The surface this antibody Fv covers on the Lachnospiraceae poly(A) polymerase is mostly helical, with neighbouring loops and strands around it. A tyrosine and several aliphatic side chains form a hydrophobic patch, bordered by acidic and basic residues.

The target sequence, which may be one domain of the protein, is: MRIKANINVINFLRQVQKCRGEVLFETSEGDRIALKSTLSQYIFCTIARQPDLLQSCTIRFAQKNDKIFLKDFLYSDPNSSK

The starting design is: VH: QVQLQESGPGLVKPSETLSLTCTVSGFSGSIASRHWVRQAPGKGLEWLGVIIDPDLISYNTPFTSRLTISVDTSKNQFSLKLSSVTAADTAVYYCARITISREDHWGQGTLVTVSS VL: EIVLTQSPDFQSVTPKEKVTITCRASQSVRKELHWYQQKPDQSPKLLIKHATERASGIPSRFSGSGSGTDFTLTINSLEAEDAATYYCQQDFGLPATFGQGTKLEIK

Computed backbone of the complex, before any changes:
Amino acid sequence: MRIKANINVINFLRQVQKCRGEVLFETSEGDRIALKSTLSQYIFCTIARQPDLLQSCTIRFAQKNDKIFLKDFLYSDPNSSK
Amino acid sequence: QVQLQESGPGLVKPSETLSLTCTVSGFSGSIASRHWVRQAPGKGLEWLGVIIDPDLISYNTPFTSRLTISVDTSKNQFSLKLSSVTAADTAVYYCARITISREDHWGQGTLVTVSS
Amino acid sequence: EIVLTQSPDFQSVTPKEKVTITCRASQSVRKELHWYQQKPDQSPKLLIKHATERASGIPSRFSGSGSGTDFTLTINSLEAEDAATYYCQQDFGLPATFGQGTKLEIK
Repeated sequence: MRIKANINVINFLRQVQKCRGEVLFETSEGDRIALKSTLSQYIFCTIARQPDLLQSCTIRFAQKNDKIFLKDFLYSDPNSSK
Repeated sequence: QVQLQESGPGLVKPSETLSLTCTVSGFSGSIASRHWVRQAPGKGLEWLGVIIDPDLISYNTPFTSRLTISVDTSKNQFSLKLSSVTAADTAVYYCARITISREDHWGQGTLVTVSS
Repeated sequence: EIVLTQSPDFQSVTPKEKVTITCRASQSVRKELHWYQQKPDQSPKLLIKHATERASGIPSRFSGSGSGTDFTLTINSLEAEDAATYYCQQDFGLPATFGQGTKLEIK
């Protein structure tokens, strides 16, 4: 799922911490990091300062129900309108 | 290939400031965190702090009042300053760069001795 | 602060034997537990990242297991070059922390 432009990064990361499972952040180059770690969140903040770079990245959930915590920050699944 | 080199004085007097610079060469452009780690003679590894960006810094708790870490991206350098040193700060100091995919690059370490 | 406690502190081992080193975290670090090897007068070398993944160029005799609070580094057939001090390290929480180290010697 792609991340919206110009998100409030602090609020986003607070919602990540509410998730029960892993929340994976994936770059366009295929790097994956677990966002629930503090060091990964610092790295995320650096990426988030570059809106075009952030929008090229995706979020994956180990637990599907965790999507509700991040719904305001993510674009809908492209296939959801089918 | 990415290489890291620590530089700075190897001898520092008590109560003065220890100052080290880590120079990164062979820069890959990957997003990374920059760490300082030390090891007192005969002891284990001690994490000092990390800098990701000029305003994204975290220090180990005992050092929050004495330690400053900074980065100069134009020179591919990051630095450590530790004020009010004592003999307990005698150690080998390592710099490290860790990429987002967890590829580590470490300097060879530099011994700093705190002595009169 | 997350404390990492290694066991044993020291082990003298015969070549070709299996070696097991444990690391216990004072609270969950999920999978953000890494293992380093350090030989005398050398920088630490990453062996295992994220509890179970071998770093680039690390021989298959090294393996890691665990998640949460209990972690294990295994060397399945010890070679003479494996004599070193081994550290676990976590960066799930800041400050990042190291275990106290485990020194392996060859008999």

Numbering runs sequentially along each chain and follows no antibody scheme. Binder residues carry the label VH or VL, and unlabelled residues belong to the target. Every structure and binding outcome here is predicted, and none is measured.

In the starting model, CDR-H2 lies against Y42 and I43, and its two aspartates, VH D53 and VH D55, form salt bridges with R49. CDR-H3 reaches D31, I33 and I43, while CDR-H1 meets L39 and I47. In the light chain, CDR-L3 covers S37, T38, L39 and Y42, and CDR-L1 sits by E22, K36 and S37.

The VH S58P mutant is set against the starting design, and its predicted binding is inferior. The serine in CDR-H2 rests against Y42, but with proline the complex cannot be modelled reliably. Proline restricts the backbone and removes both an amide hydrogen and the serine hydroxyl, any of which could unsettle this part of the loop.

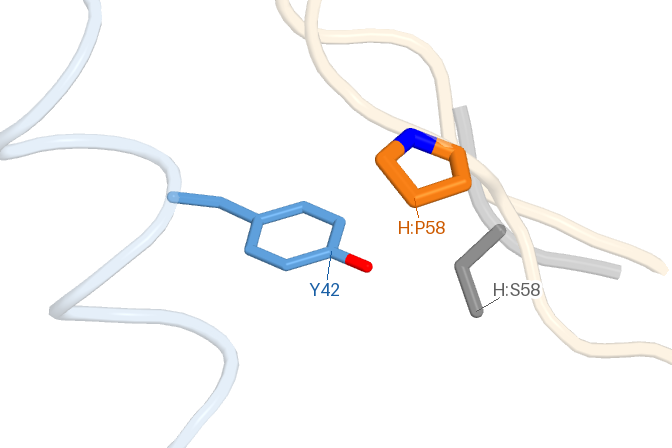
VH S58P is overlaid on the earlier design's pose beside Y42, with the old side chain gray, the new one orange and the target residue blue. Here and below, any dashes link polar atoms that lie close in one sampled model; the description keeps to bonds found in a majority of the models.

The expected effect of VH I100F on affinity is detrimental. The isoleucine in CDR-H3 fits against D31, I33 and I43, whereas the mutant has no dependable placement on the target. Phenylalanine is also hydrophobic, so its larger, flatter shape is the likelier problem. The starting design stays.

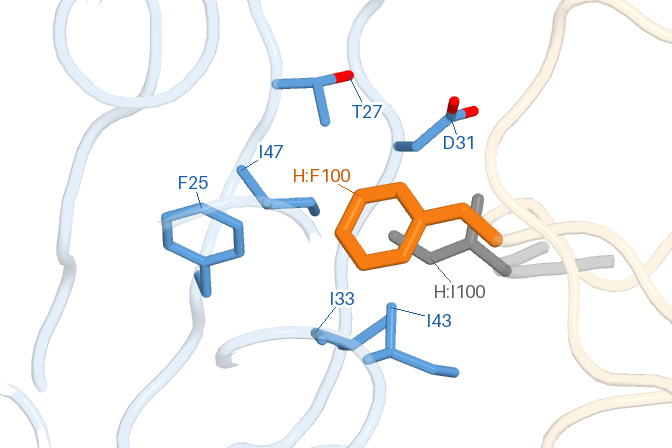
VH I100F is shown among target residues F25, T27, D31, I33, I43 and I47.

If VL L94F is made, the binder is predicted to bind far better. Leucine at this CDR-L3 position touches T38 and Y42, and phenylalanine keeps both while reaching L39. Nearby, VL D91 gains a backbone hydrogen bond with L39. VH D53 settles against T46 and VH L56 against C45, though VH I52 loses I43. The broad ring probably fills the hydrophobic surface more completely and helps seat both chains. This mutant becomes the best design so far.

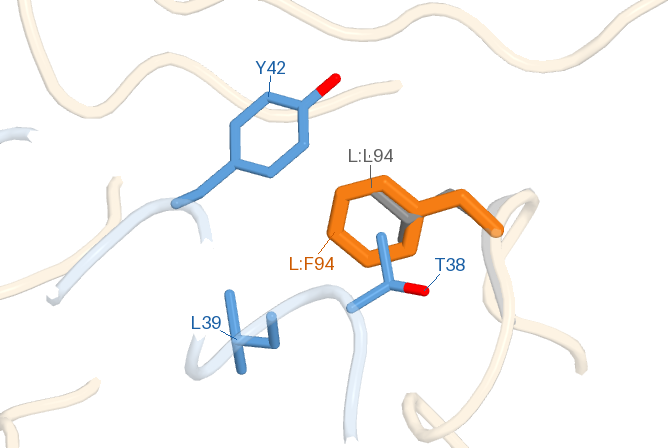
VL L94F is shown with target residues T38, L39 and Y42.

If VH D53S/L56R is tested, it should come out far behind the best design so far. VH D53 hydrogen-bonds to T46 and pairs with R49, while VH L56 lies against C45 and R49. The mutant gives no trustworthy complex. Removing a negative charge and adding a positive one beside a target arginine plausibly turns attraction into repulsion, but the share of each edit is unknown.

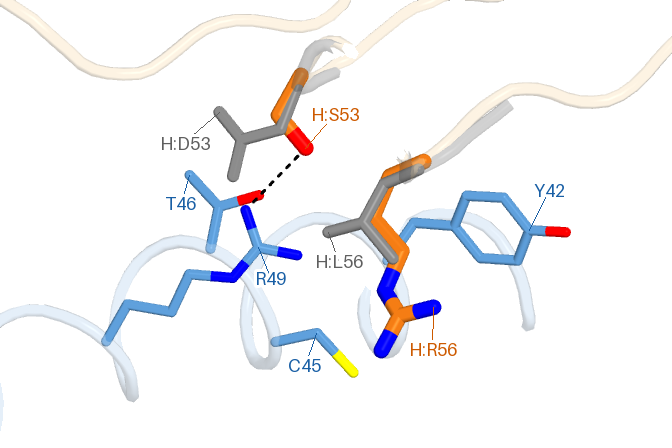
VH D53S/L56R is shown with target residues Y42, C45, T46 and R49.

The predicted outcome of VH R102S is a large loss of binding. This CDR-H3 arginine only grazes L39, and the serine mutant cannot be placed with confidence, so the contacts do not explain the result. The arginine may support the shape of its loop or the pairing of VH with VL.

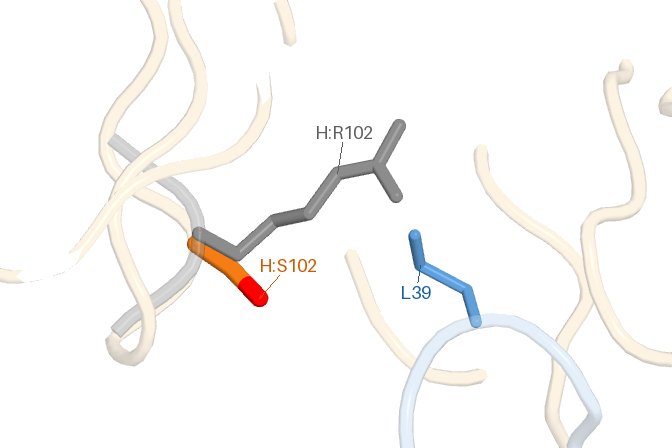
VH R102S is shown near target residue L39.

The modelled interaction between the target and the VL F92L mutant suffers greatly. The phenylalanine in CDR-L3 lies along K36 and S37, and its backbone hydrogen-bonds to T38. Leucine could in principle make the same backbone bonds, yet no reliable binding arrangement emerges. The flat ring may be what holds that backbone in position.

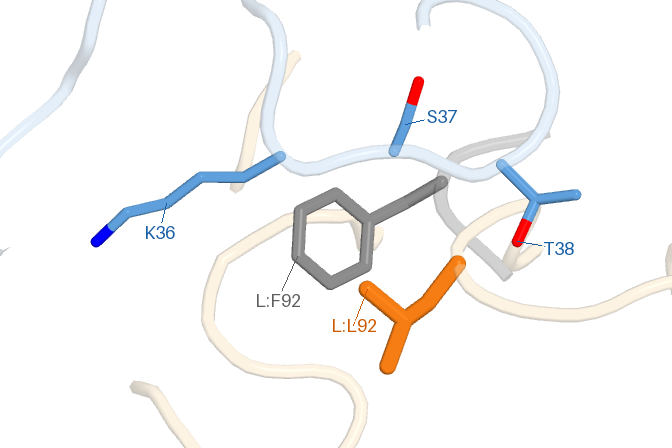
VL F92L is shown with target residues K36, S37 and T38.

Set against the best design so far, the VH L56I mutant has far superior predicted binding. Leucine contacts C45 and R49, and isoleucine extends this to Y42 and T46, although VH D53 gives up its packing against T46. The two side chains are the same size, but isoleucine branches closer to the backbone, which seems to put its bulk where the helix can meet it. The edit is carried forward with VL L94F.

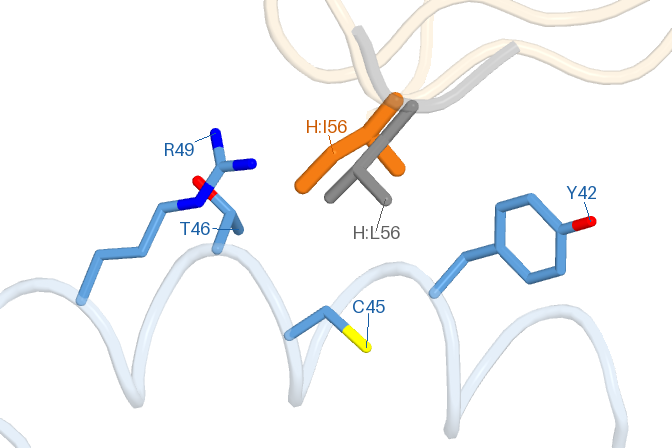
VH L56I is shown with target residues Y42, C45, T46 and R49.

For VH I52V/D104A, the computed effect on affinity is beneficial. The CDR-H2 isoleucine touches Y42 and T46, and the smaller valine keeps only Y42. Neither aspartate nor alanine at VH 104, in CDR-H3, has a lasting contact with the target. Elsewhere VH I31 gains I43, while VH I56 loses T46 and VH I100 loses I33. These shifts do not clearly explain the gain, and neither edit can be credited alone. Both join the best design so far.

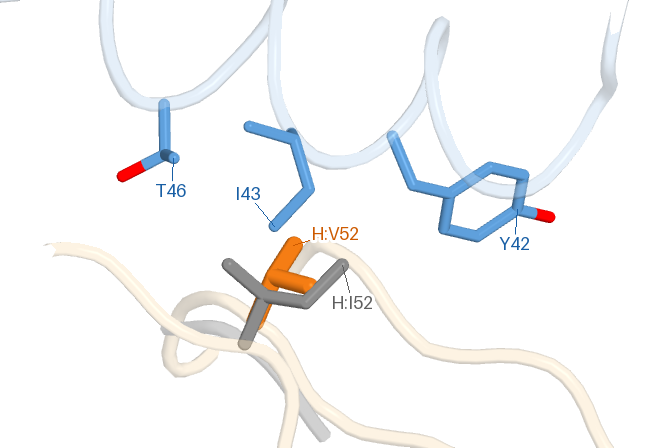
VH I52V is shown with target residues Y42, I43 and T46.

If VH I100F is made in this newer background, the binder is expected to bind worse. Isoleucine now contacts D31 and I43. Phenylalanine keeps them and adds F25, T27, I33 and I47, while VH I31 loses I43. Touching more of the target does not guarantee a better fit, and here the ring may crowd its neighbours. Isoleucine stays.

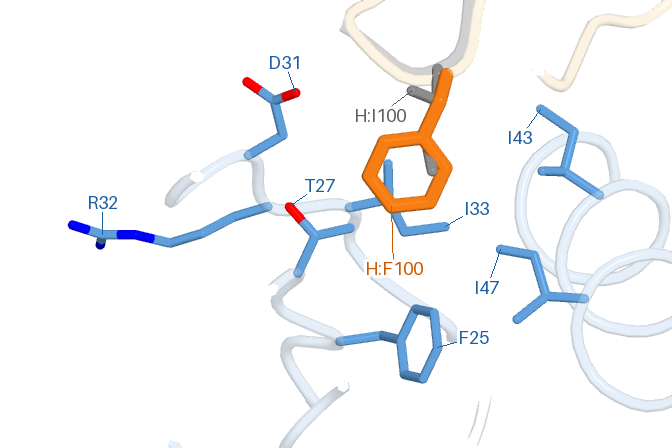
VH I100F is shown with target residues F25, T27, D31, R32, I33, I43 and I47.

Put to the test, VH S58V/VL R30Y should fall far behind the best design so far. Valine touches Y42 as serine does. The CDR-L1 arginine forms a salt bridge with E22, hydrogen-bonds to the backbone of R20 and lies against the similarly charged K36, whereas tyrosine keeps only the packing against K36. The heavy chain shifts too: VH D53 loses its hydrogen bond to T46, VH I56 loses C45 and VH I31 loses I43, while VH H35 gains L39 and VH I100 gains I33. Either edit, or both, could be responsible.

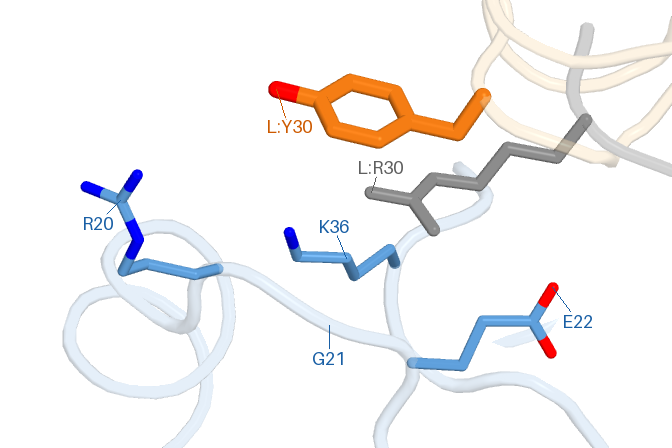
VL R30Y is shown with target residues R20, G21, E22 and K36.

The outcome of VL G93E is no real change in predicted binding. Glycine and glutamate alike just brush T38, and VL R30 loses its hydrogen bond to R20 without evident cost. This CDR-L3 position appears to have room for a side chain but little to offer it, so glycine is retained.

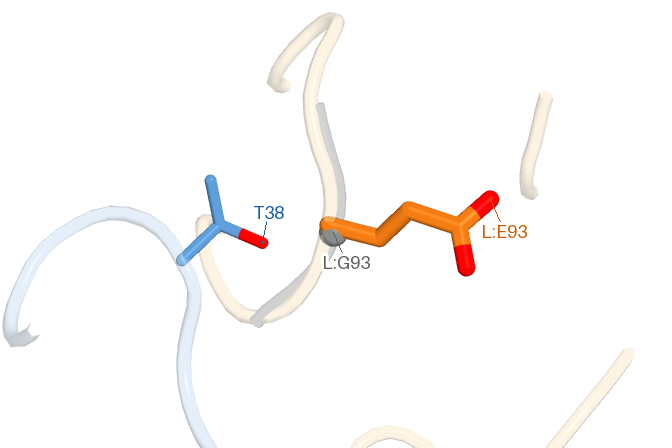
VL G93E is shown beside target residue T38.

The computed interaction with the target is essentially unaffected by VL F92Y. Tyrosine reproduces the packing against K36 and S37 and the backbone hydrogen bonds to T38. Read alongside the leucine mutant, this suggests that the aromatic ring matters and the added hydroxyl contributes little. The design keeps phenylalanine.

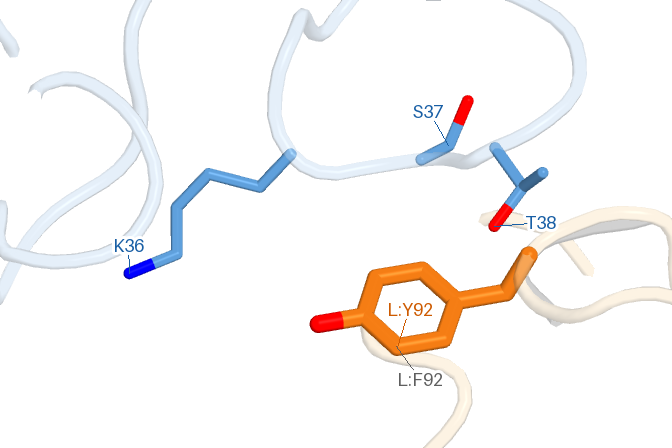
VL F92Y is shown with target residues K36, S37 and T38.

When the VH S33G mutant is compared with the best design so far, its predicted binding is far inferior. The CDR-H1 serine makes only glancing contact with L39 and I43, too little to account for the loss, and the glycine mutant yields no convincing complex. Glycine may make the loop too flexible to hold its binding shape.

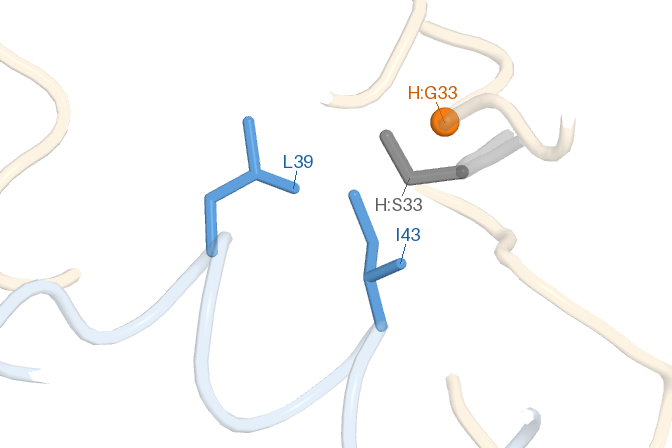
VH S33G is shown near target residues L39 and I43.

No appreciable effect on affinity is expected from VL R30N. Asparagine replaces the salt bridge to E22 with a hydrogen bond and gives up R20 and K36, while VH I100 regains I33. It also removes a positive charge from beside K36, which may offset the lost contacts. With no advantage to the exchange, arginine stays.

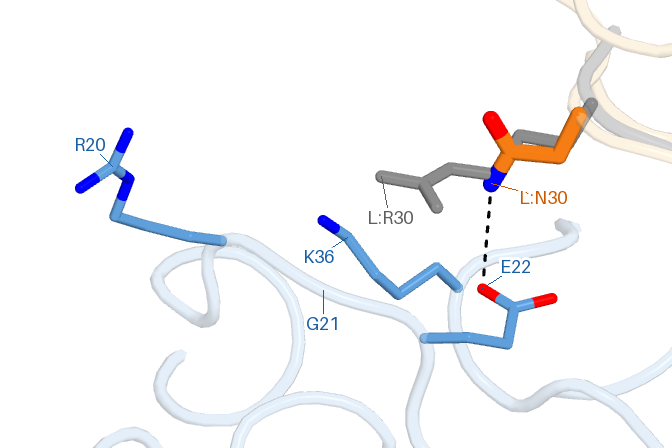
VL R30N is shown with target residues R20, G21, E22 and K36.

With VL F94I, the binder is predicted to bind far worse. Phenylalanine spans T38, L39 and Y42, but isoleucine reaches only T38. VH I31 also loses I43, VH I56 loses C45 and VL E32 loses S37, although VH I100 picks up I33. Both leucine and isoleucine trail phenylalanine here, which suggests that hydrophobicity is not enough without the reach of the ring.

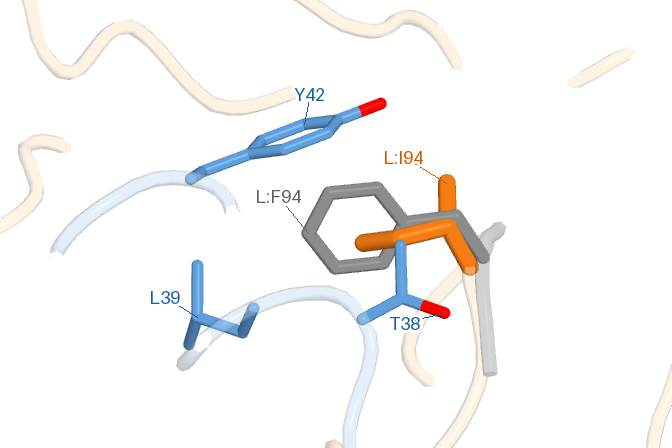
VL F94I is shown with target residues T38, L39 and Y42.

If VL G93S is tested, it should come out about level with the best design so far. Serine, like glycine, hardly meets T38. This agrees with the glutamate mutant in pointing to a tolerant position between two demanding ones. The edit is not carried forward.

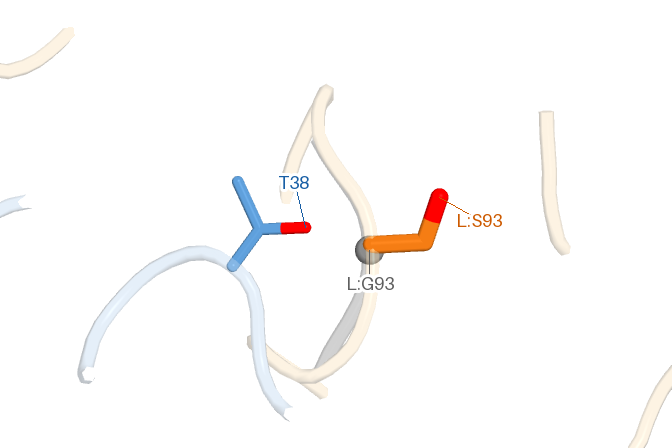
VL G93S is shown beside target residue T38.

The modelled outcome of VH D53R is a large loss of binding. Aspartate hydrogen-bonds to T46 and forms a salt bridge with R49. Arginine still lies against both, but makes neither bond and brings its own positive charge close to R49. VH I56 also loses R49, and new contacts from VH V50 to Y42 and VH I100 to I33 do not compensate. Charge reversal is the likely cause, consistent with the earlier double mutant that also removes this aspartate.

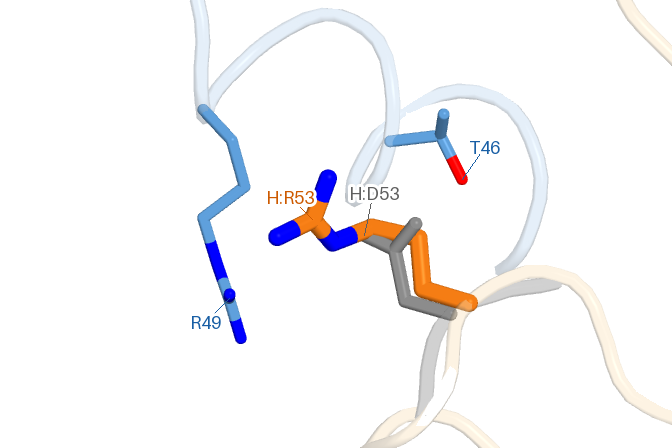
VH D53R is shown with target residues T46 and R49.

The best design overall combines VH I52V/L56I/D104A with VL L94F. It is predicted to bind far better than the starting design, and its interface is modelled with confidence.

Its sequence is: VH: QVQLQESGPGLVKPSETLSLTCTVSGFSGSIASRHWVRQAPGKGLEWLGVIVDPDIISYNTPFTSRLTISVDTSKNQFSLKLSSVTAADTAVYYCARITISREAHWGQGTLVTVSS VL: EIVLTQSPDFQSVTPKEKVTITCRASQSVRKELHWYQQKPDQSPKLLIKHATERASGIPSRFSGSGSGTDFTLTINSLEAEDAATYYCQQDFGFPATFGQGTKLEIK

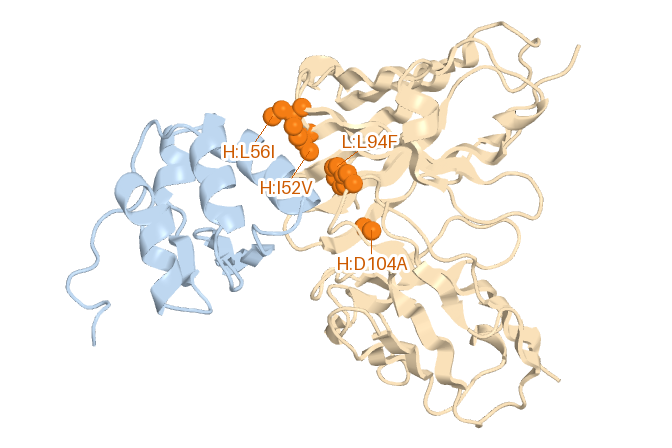
The whole final complex is shown with the target pale blue, the binder pale orange and the side chains that differ from the start as orange spheres.

Against this target, the predictions favor closely fitted hydrophobic side chains around L39, Y42 and I43. CDR-L3 does best with phenylalanine at VL 94, spanning T38, L39 and Y42, and with phenylalanine or tyrosine at VL 92, over K36 and S37, while its backbone hydrogen-bonds to T38 and L39. The heavy chain does best with compact, branched side chains: isoleucine at VH 56 against Y42, C45 and R49, and isoleucine at VH 100 against D31 and I43. Valine at VH 52 and alanine at VH 104 are supported only as a pair.

At the border of the patch, the predictions favor negative charge facing R49, supplied by VH D53 alongside the unvaried VH D55. The side near E22 accepts arginine or asparagine at VL 30, and VL 93 tolerates glycine, serine or glutamate. The changes to avoid are positive charge near R49, leucine or isoleucine in place of the CDR-L3 rings, phenylalanine at VH 100, proline at VH 58 and the combination VH S58V/VL R30Y. VH S33 and VH R102 are also worth keeping, since shortening either is predicted to cost much binding despite their slight contact with the target.